# A minibinder against a Caudoviricetes transglycosylase

We begin with a 64-residue minibinder that rests an N-terminal loop and two helices against its target, a transglycosylase from Caudoviricetes. Every structure and binding effect we discuss comes from computation rather than measurement.

Here is the target: MMEFDRNTAKALQESLNAAGFNCGTPDGIWGKNSQAALEASYKQYDIAWSGNKNVNDEFVTKTKKIAKDLQQTDDGGWLMSCMAFETGRTFSPTIQNGAGAQYFGLVQFGSMAMQDIGVTKAQLLAMTAVQQLDCVYKYFKPYTGKLYDLTSCYMRILWPVGVTKPNSYVMWDKNIPSQAKAYEQNRGLDVDKDGKITRAEVGTTIWKIYGEGLLIKNRKKIA

And here is the starting design: MPRGFRGLTPEELREQVRSFAEENDPTDDEAIVFLTMALDDAETAGDPELAEAARQLLAEVRSR

A model of the two together, with the target as the first chain:
């Protein structure tokens, strides 16, 4: 079940139509015509983000295997989209995005994550992107069977206690003093600007990344 | 991007833990996950005072 916002759905419908996968009128309503068009497109184009310039066939194949081993119901596009978001669409195994904090690589591995998977920072930063997918598997493995939608996958990275929470779960409320710093640091995730960041709003953001990755221009042609 | 515990004082961490407990009625396993997240943020940010506070809270949960 796709959870695209209207603008994301419309852009994807337009992309599919332009490539010959008829969605009908691009109205931003993701219905069964849009879904059938997307499903047909997989005969000619690989999964979300498979066409990124820094991603090769081995990376895509390995990501699909990881998704299967984690018992995810998707095709690997959820993991691709999480890594696209965390790396600023570069898929760099060495990128550091935490404003000086020691977060690195495909899922922005932190200190405890590196310890838990048994690698040093130096070992992690010496890996190719394909090699680092072994670390990505180990990172997610304790959540096997719990990563039941795109949002739960991203919650493992962002706020692990939220993986199994309902979408109504409020992560940070600017009006609760102990949470105000976290709210301000993550203000961009407050989609409806009500001063609360919910699991649902995080979902809105990561679904935009998935929809972007599904645009034909971002997928590798396979047939 | 900071995840939610970066820049807290130890007292602000305790308040966040209290708020989480009140709103979620967590099991010990959930409390351990939450505090492990705080320890990770603190260690990753290079904040030893916050990391020590998180470790102390983890030890308390694990001992009960």
């Amino acid at each position: 079940m796709m959870e695209f916002d209207r603008n994301t759905a419309k852009a994807l419908q337009e992309s599919l139509n332009a490539a010959g996968f008829n969605c009908g009128t691009p109205d931003g309503i993701w219905g069964k015509n849009s879904q059938a068009a997307l499903e047909a497109s997989y005969k000619q184009y690989d999964i979300a983000w498979s066409g990124n310039k820094n991603v090769n066939d081995e990376f895509v194949t390995k990501t699909k295997k990881i998704a299967k081993d984690l018992q995810q119901t998707d095709d690997g596009g959820w993991l691709m989209s999480c890594m696209a978001f965390e790396t600023g669409r570069t898929f760099s195994p060495t990128i550091q995005n935490g404003a000086g904090a020691q977060y690195f690589g495909l899922v922005q591995f932190g200190s405890m994550a590196m310890q838990d998977i048994g690698v040093t920072k130096a070992q992690l930063l010496a890996m190719t992107a394909v090699q680092q997918l072994d670390c990505v598997y180990k990172y997610f493995k304790p959540y096997t069977g719990k990563l039941y939608d795109l949002t739960s996958c991203y919650m493992r990275i962002l706020w692990p206690v939220g993986v199994t929470k309902p979408n109504s779960y409020v992560m940070w409320d600017k009006n609760i003093p102990s949470q105000a710093k976290a709210y301000e640091q993550n203000r961009g995730l407050d989609v409806d600007k009500d001063g609360k960041i919910t699991r649902a709003e995080v979902g809105t953001t990561i679904w935009k990344i998935y929809g972007e990755g599904l645009l034909i221009k971002n997928r590798k042609k396979i047939a | 991007m900071p995840r939610g515990f970066r820049g807290l004082t130890p007292e602000e961490l305790r308040e966040q833990v209290r708020s989480f407990a009140e709103e979620n009625d967590p099991t010990d396993d959930e409390a351990i996950v939450f505090l492990t997240m705080a320890l990770d943020d603190a260690e990753t940010a290079g904040d030893p005072e916050l990391a020590e506070a998180a470790r102390q809270l983890l030890a308390e949960v694990r001992s009960r």

The binder's loop lays Arg3 against target Leu158 and Phe5 against target Trp159. Its first helix reaches target Ser178, Gln179 and Lys181, and sets Phe20 on Val161. Its second helix covers the target's hydrophobic Trp159, Pro160 and Val161, then runs on toward Met112, Ser111, Tyr103 and Gln102.

Throughout, residues numbered up to 64 are the binder's, and higher numbers are the target's. Each round mutates the best design so far, which we call the parent sequence, and is compared with it.

## The hydrophobic patch and the N-terminal loop

Our first round puts asparagine in place of Arg6, tryptophan in place of Val33 and serine in place of Met37. Predicted binding is greatly reduced. Met37 spans target Trp159, Pro160 and Val161, whereas the small, polar serine only grazes Tyr103. The tryptophan trades Val161 for Trp159, and position 6 loses its backbone hydrogen bond to Gln185. Thinner hydrophobic cover is a plausible cause, but we cannot separate the three mutations.

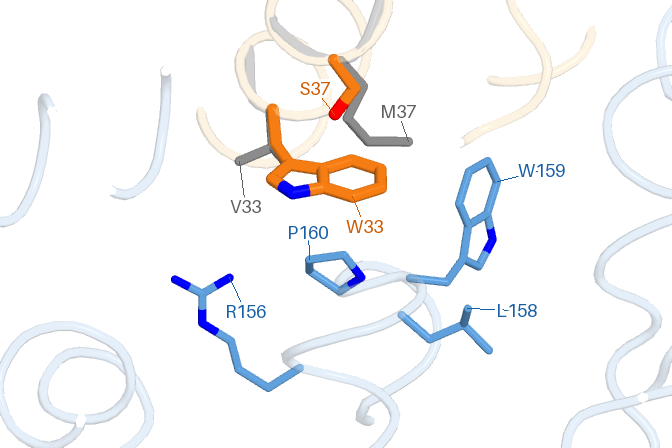
Tryptophan in place of Val33 and serine in place of Met37 near target Trp159 and Pro160, with the old binder laid onto the new pose, old side chains gray, new ones orange and target residues blue. Only one of the repeated predictions is pictured each time, with dashes for its possible hydrogen bonds; the description keeps to bonds found in a majority of the models.

Next comes proline in place of Arg3, and the design ranks far lower. The arginine lies against target Leu158; with proline, the binder cannot be placed reliably, so we have no new contacts to read. Proline removes a long side chain and restricts the backbone, and either could matter.

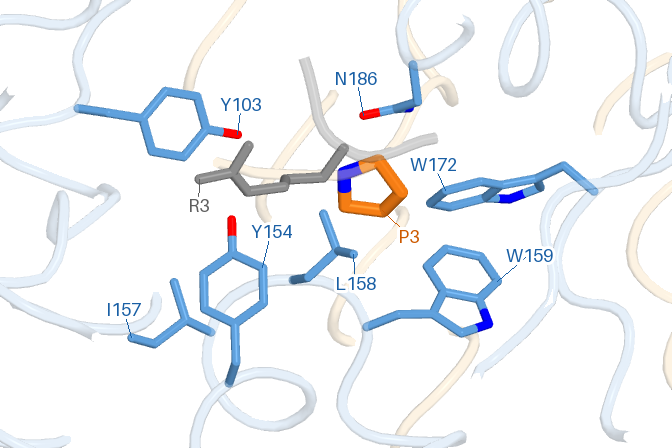
Proline in place of Arg3, beside target Ile157, Leu158 and Trp159.

Methionine in place of Phe20 is strongly disfavored by the calculation. The original ring rests on target Val161, while the mutant's position on the target is uncertain. Both side chains are hydrophobic, which suggests that the ring's shape or rigidity counts too.

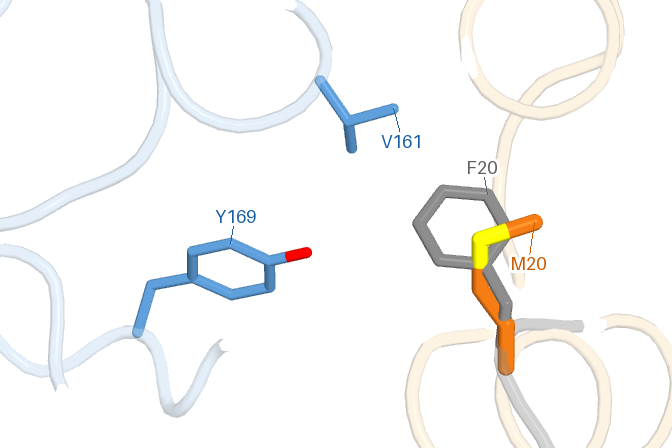
Methionine in place of Phe20, with target Val161 and Tyr169.

Now take tyrosine in place of Pro2, methionine in place of Gly4 and aspartate in place of Gly7. Together they rank far lower, and no dependable complex emerges. In the parent sequence, Pro2 and Gly4 only brush the target, and the Gly7 backbone hydrogen-bonds to Lys181. The loop may need these residues for its shape, though we cannot say which.

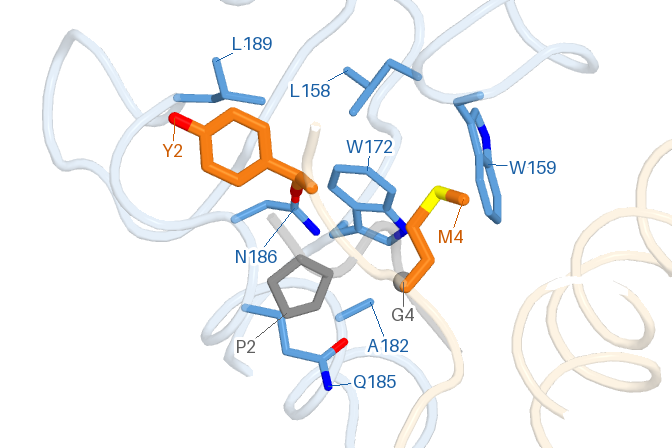
Methionine in place of Gly4 and tyrosine in place of Pro2, near target Trp159, Gln185 and Asn186.

## Along the two helices and back to the loop

With serine in place of Thr44, predicted binding is greatly improved, and this becomes the parent sequence. Both residues sit against target Gln102 and Tyr103, but threonine hydrogen-bonds to the Ser111 backbone and serine to the Gln102 backbone. Nearby, binder Glu43 now bonds to Ser111, Asp40 meets Gly110, and Thr36 meets Met112. Losing a methyl group may let this stretch of helix settle more snugly.

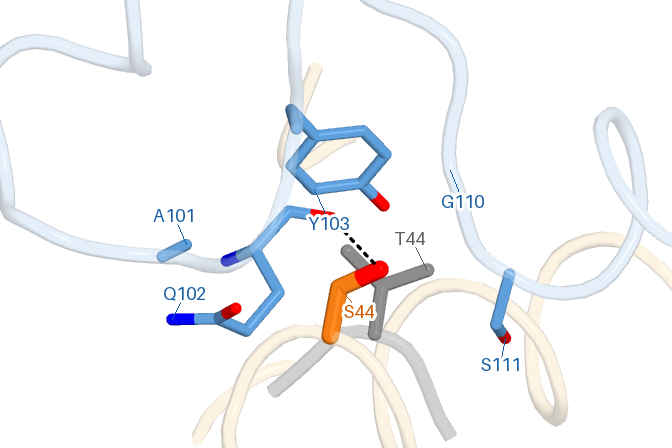
Serine in place of Thr44, among target Gln102, Tyr103 and Ser111.

We then have tyrosine in place of each of Glu12, Asn24 and Val33, a combination computed to be highly unfavorable. The mutant has no trustworthy placement, so we know only what the old residues supply: a salt bridge to target Lys181, a hydrogen bond to Lys165, and contact with Pro160 and Val161, respectively. Disturbing any of these could contribute.

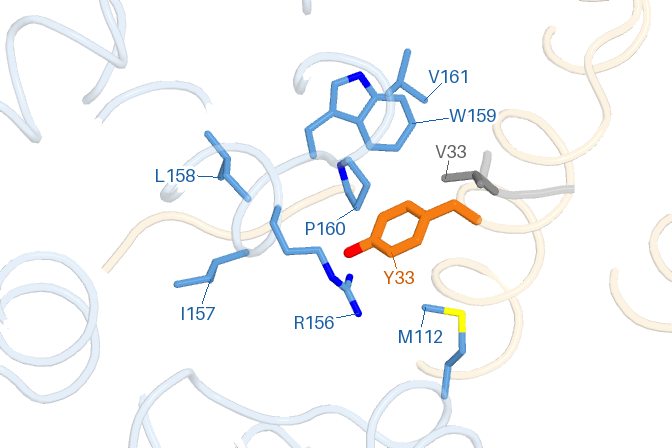
Tyrosine in place of Val33, shown with target Trp159, Pro160 and Val161.

What about leucine in place of Gly4, alone? It ranks far lower, and the binding arrangement becomes uncertain. Glycine makes only glancing contact with target Trp159, Ala182, Gln185 and Asn186. Its value may therefore lie in its small size, or in backbone angles that other residues adopt poorly.

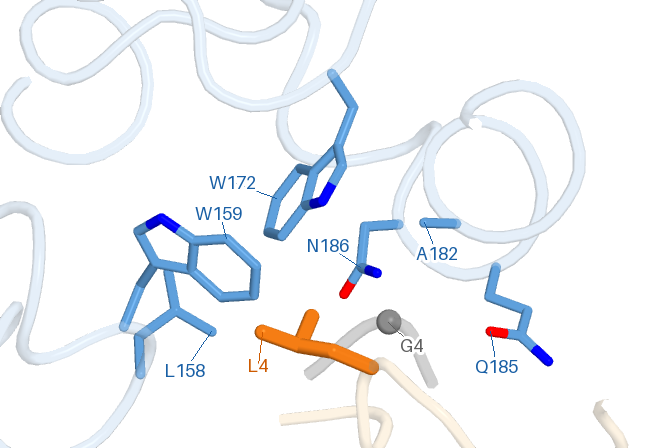
Leucine in place of Gly4, near target Trp159, Trp172 and Gln185.

Tyrosine in place of Val33 now appears by itself, and predicted binding is sharply reduced. Valine touches target Pro160 and Val161; tyrosine keeps only Pro160. Along the helix, Glu30 loses its salt bridge to Lys165, Met37 leaves Val161, and Leu39 leaves Met112. We can infer that the large ring disturbs how the helix lies.

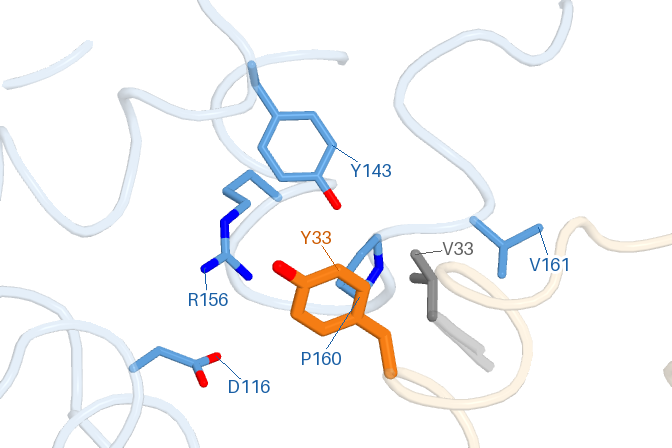
Tyrosine in place of Val33, alongside target Arg156, Pro160 and Val161.

## The polar edge at Ser178 and Gln179

Threonine in place of Ser19 ranks higher, and we carry it forward. In the parent sequence, serine only skims target Ser178 and Gln179. Threonine hydrogen-bonds to the former and rests against the latter. It keeps the hydroxyl that suits this polar surface, while its extra methyl group probably adds contact and helps orient that hydroxyl.

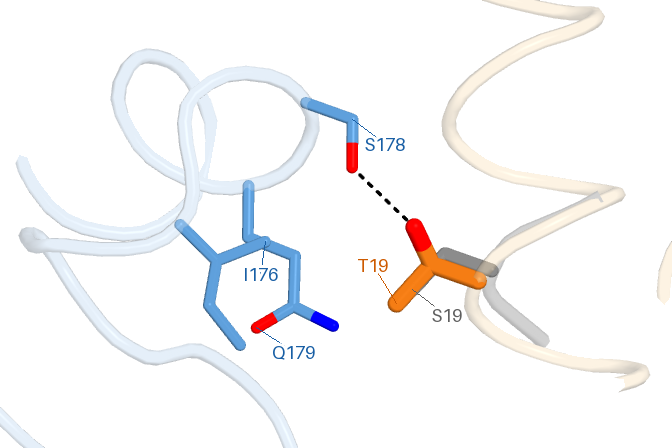
Threonine in place of Ser19, beside target Ser178 and Gln179.

One helical turn away, methionine in place of Gln16 leaves predicted binding essentially unchanged, so glutamine stays. Its hydrogen bond to the target's Ser178 backbone gives way to faint methionine contacts with Trp159, Trp172, Ser178 and Ala182. Either that bond contributes little or the new contacts offset its loss.

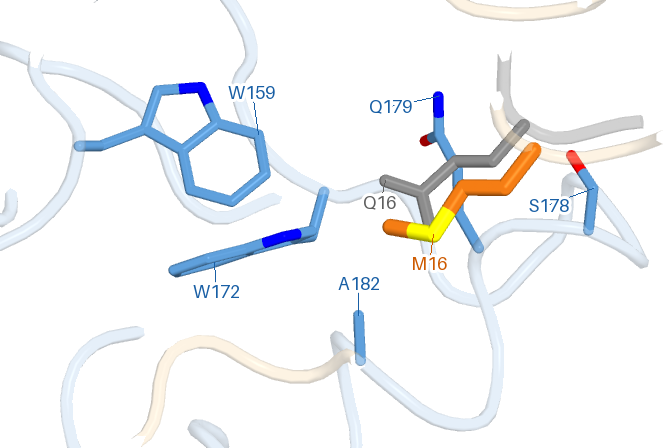
Methionine in place of Gln16, with target Trp159, Trp172 and Ser178.

## Around Trp159

Isoleucine in place of Phe5 is computed to be very unfavorable. Phenylalanine lies against target Trp159, and with isoleucine the calculation finds no convincing way to seat the binder. A branched aliphatic group may be a poor substitute for a flat ring beside tryptophan.

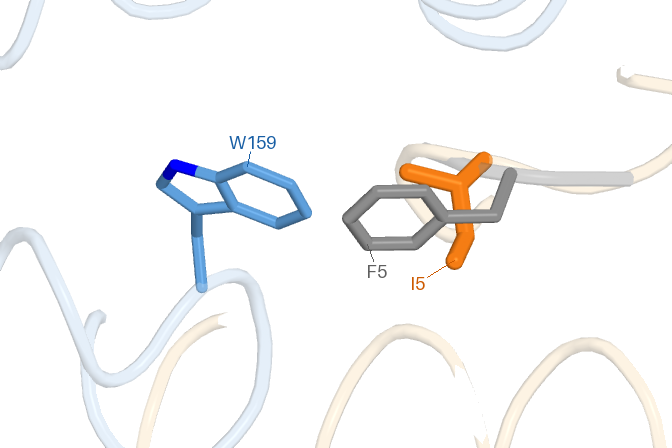
Isoleucine in place of Phe5, next to target Trp159.

The same exchange on the second helix, isoleucine in place of Phe34, ranks far lower. Both residues touch target Trp159 and Val161, so the local contacts do not explain the drop. Elsewhere, binder Asn24 loses its hydrogen bond to Lys165 and Met37 loses Val161, hinting that the ring supports the surrounding fit.

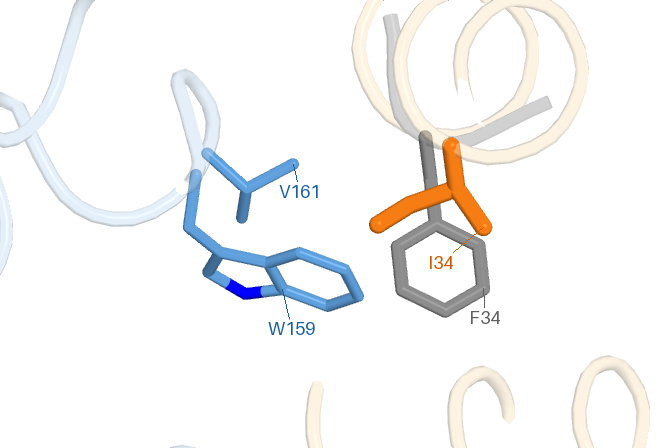
Isoleucine in place of Phe34, with target Trp159 and Val161.

## The surface from Gln102 to Ala113

This round combines alanine in place of Glu15, methionine in place of Gln16 and glutamate in place of Asp40. Predicted binding is improved, and all three enter the parent sequence. The longer glutamate keeps aspartate's hydrogen bonds to the target backbone at Ser111 and Met112, adds Ala113, and reaches Tyr103. A carboxylate suits such a helix start, where backbone NH groups are exposed.

Binder Met1 also gains contacts with Tyr103, Ile157 and Leu158, although Asn24 loses its Lys165 bond and Phe34 leaves Val161. Ala15 and Met16 hardly meet the target, so Glu40 is a tempting explanation, but no variant isolates it.

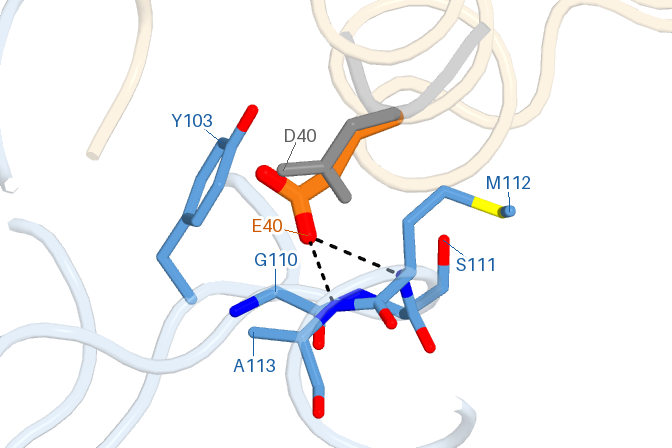
Glutamate in place of Asp40, near target Tyr103, Ser111, Met112 and Ala113.

With valine in place of Asn24, valine in place of Glu43 and proline in place of Ser44, the design ranks far lower. Val24 finds no steady partner, Val43 bonds to target Ser111 through its backbone instead of a side chain, and Pro44 loses the backbone bond to Gln102. The binder shifts, and Met1 changes partners. Proline lacks a backbone NH and often distorts helices, but its share of the effect is unknown.

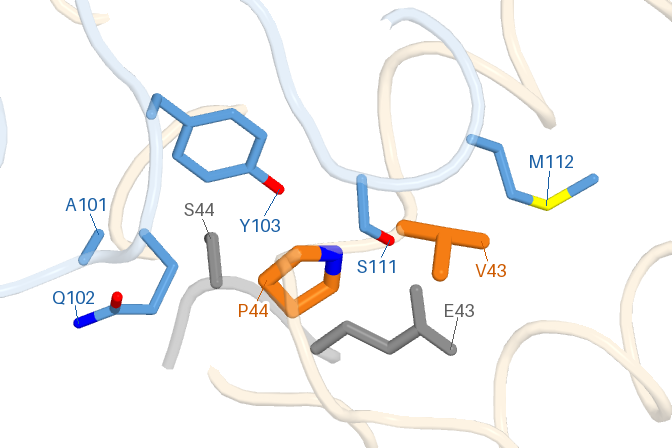
Proline in place of Ser44 and valine in place of Glu43, by target Gln102, Tyr103 and Ser111.

Next are threonine in place of Arg3, tryptophan in place of Thr36 and methionine in place of Asp41. The calculation strongly disfavors the set. Position 3 gives up hydrogen bonds to the target backbone at Ile157 and Leu158, position 41 gives up its bonds to Tyr103, and Met1 loses contacts too. Trp36 adds contact with Ala113 and a hydrogen bond to Asp116, and Glu30 regains Lys165, apparently without making up the difference.

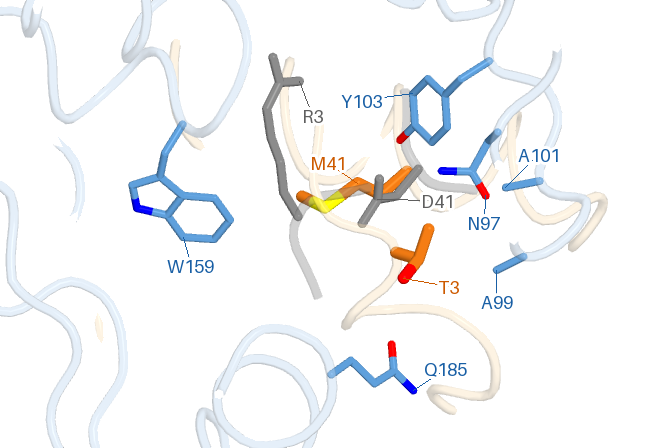
Threonine in place of Arg3 and methionine in place of Asp41 near target Asn97, Tyr103 and Gln185, with the old binder laid onto the new pose.

## Trp159, Trp172 and their neighbors

Histidine in place of Met16 ranks about level with the parent sequence, which keeps methionine. Both side chains lightly touch target Trp172, Ser178 and Ala182. Binder Met1 and Arg3 lose some packing, against Glu86 and Leu158 respectively, at no evident cost. Position 16 seems tolerant, perhaps because it is loosely engaged.

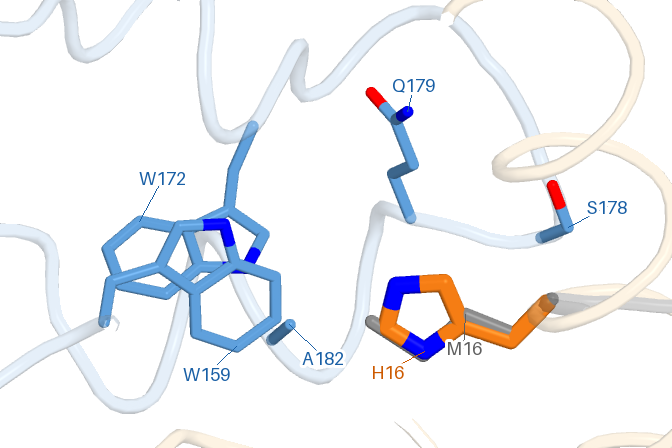
Histidine in place of Met16, among target Trp172, Ser178 and Ala182.

Consider isoleucine in place of Gly4, serine in place of Ala15 and asparagine in place of Phe34. Predicted binding is reduced by a wide margin. Ile4 reaches target Trp159 and Trp172 but loses glycine's backbone bond to Gln185. Ser15 stays peripheral, and Asn34 still meets Trp159. The binder moves, and Met1 loses its bonds to Tyr103 and Gln108. The new packing may come at the loop's expense, though the missing ring could matter as well.

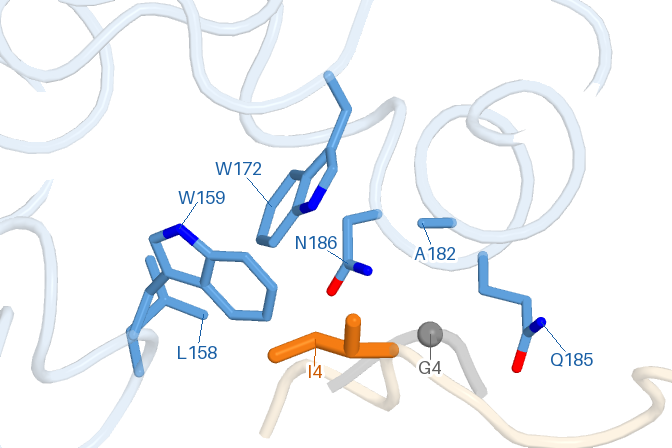
Isoleucine in place of Gly4, with target Trp159, Trp172 and Gln185.

Phenylalanine in place of Met37 is computed to be strongly unfavorable. The ring keeps target Trp159 and Pro160 but exchanges Val161 for Leu158. Binder Arg3 picks up Tyr103, while Met1 loses Glu86 and its bonds to Tyr103 and Gln108. Flexible methionine seems to fit where a rigid ring unsettles the neighboring loop.

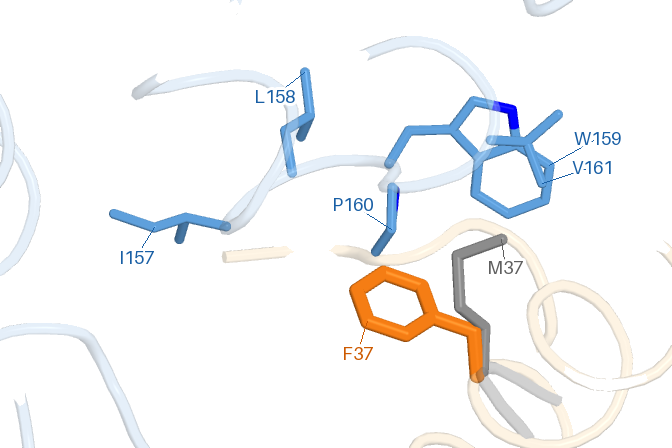
Phenylalanine in place of Met37, beside target Leu158, Trp159, Pro160 and Val161.

## The whole interface

The best design overall carries alanine in place of Glu15, methionine in place of Gln16, threonine in place of Ser19, glutamate in place of Asp40 and serine in place of Thr44. It ranks far higher than the start, and its interface is predicted with confidence.

Its sequence is: MPRGFRGLTPEELRAMVRTFAEENDPTDDEAIVFLTMALEDAESAGDPELAEAARQLLAEVRSR

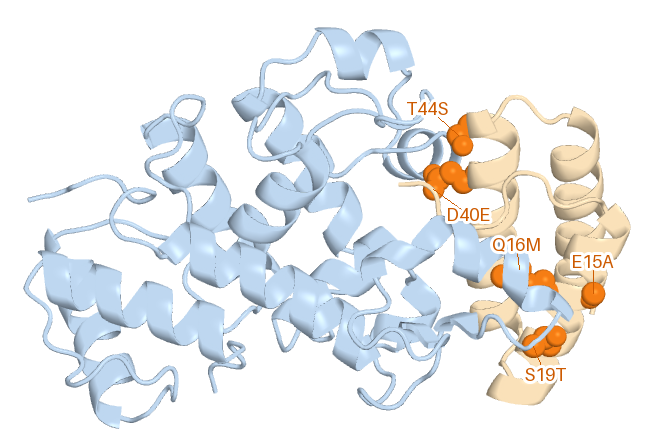
The whole final complex, with the target pale blue, the binder pale orange and the side chains that differ from the start as orange spheres.

So what does this target want? Over its Trp159, Pro160 and Val161, the predictions favor closely fitted hydrophobic residues: phenylalanine at binder positions 5, 20 and 34, compact valine at 33 and flexible methionine at 37. In the loop, they favor arginine at 3, reaching the target backbone at Ile157 and Leu158, and glycine at 4.

The predicted gains come around that patch. Small serine at 44 suits target Gln102 and Tyr103, and threonine at 19 suits Ser178 and Gln179. The favored design also offers carboxylates at 40, 41 and 43 to Tyr103 and the helix starting at Ser111, although that evidence comes only from combined mutations. Position 16 accepts glutamine, methionine or histidine.

The predictions argue against proline at 3, bulky side chains at 4, large rings at 33 or 37, and aliphatic replacements for the three phenylalanines. They favor preserving the shape of the hydrophobic center while making small adjustments to the hydrogen-bonding residues at its edges.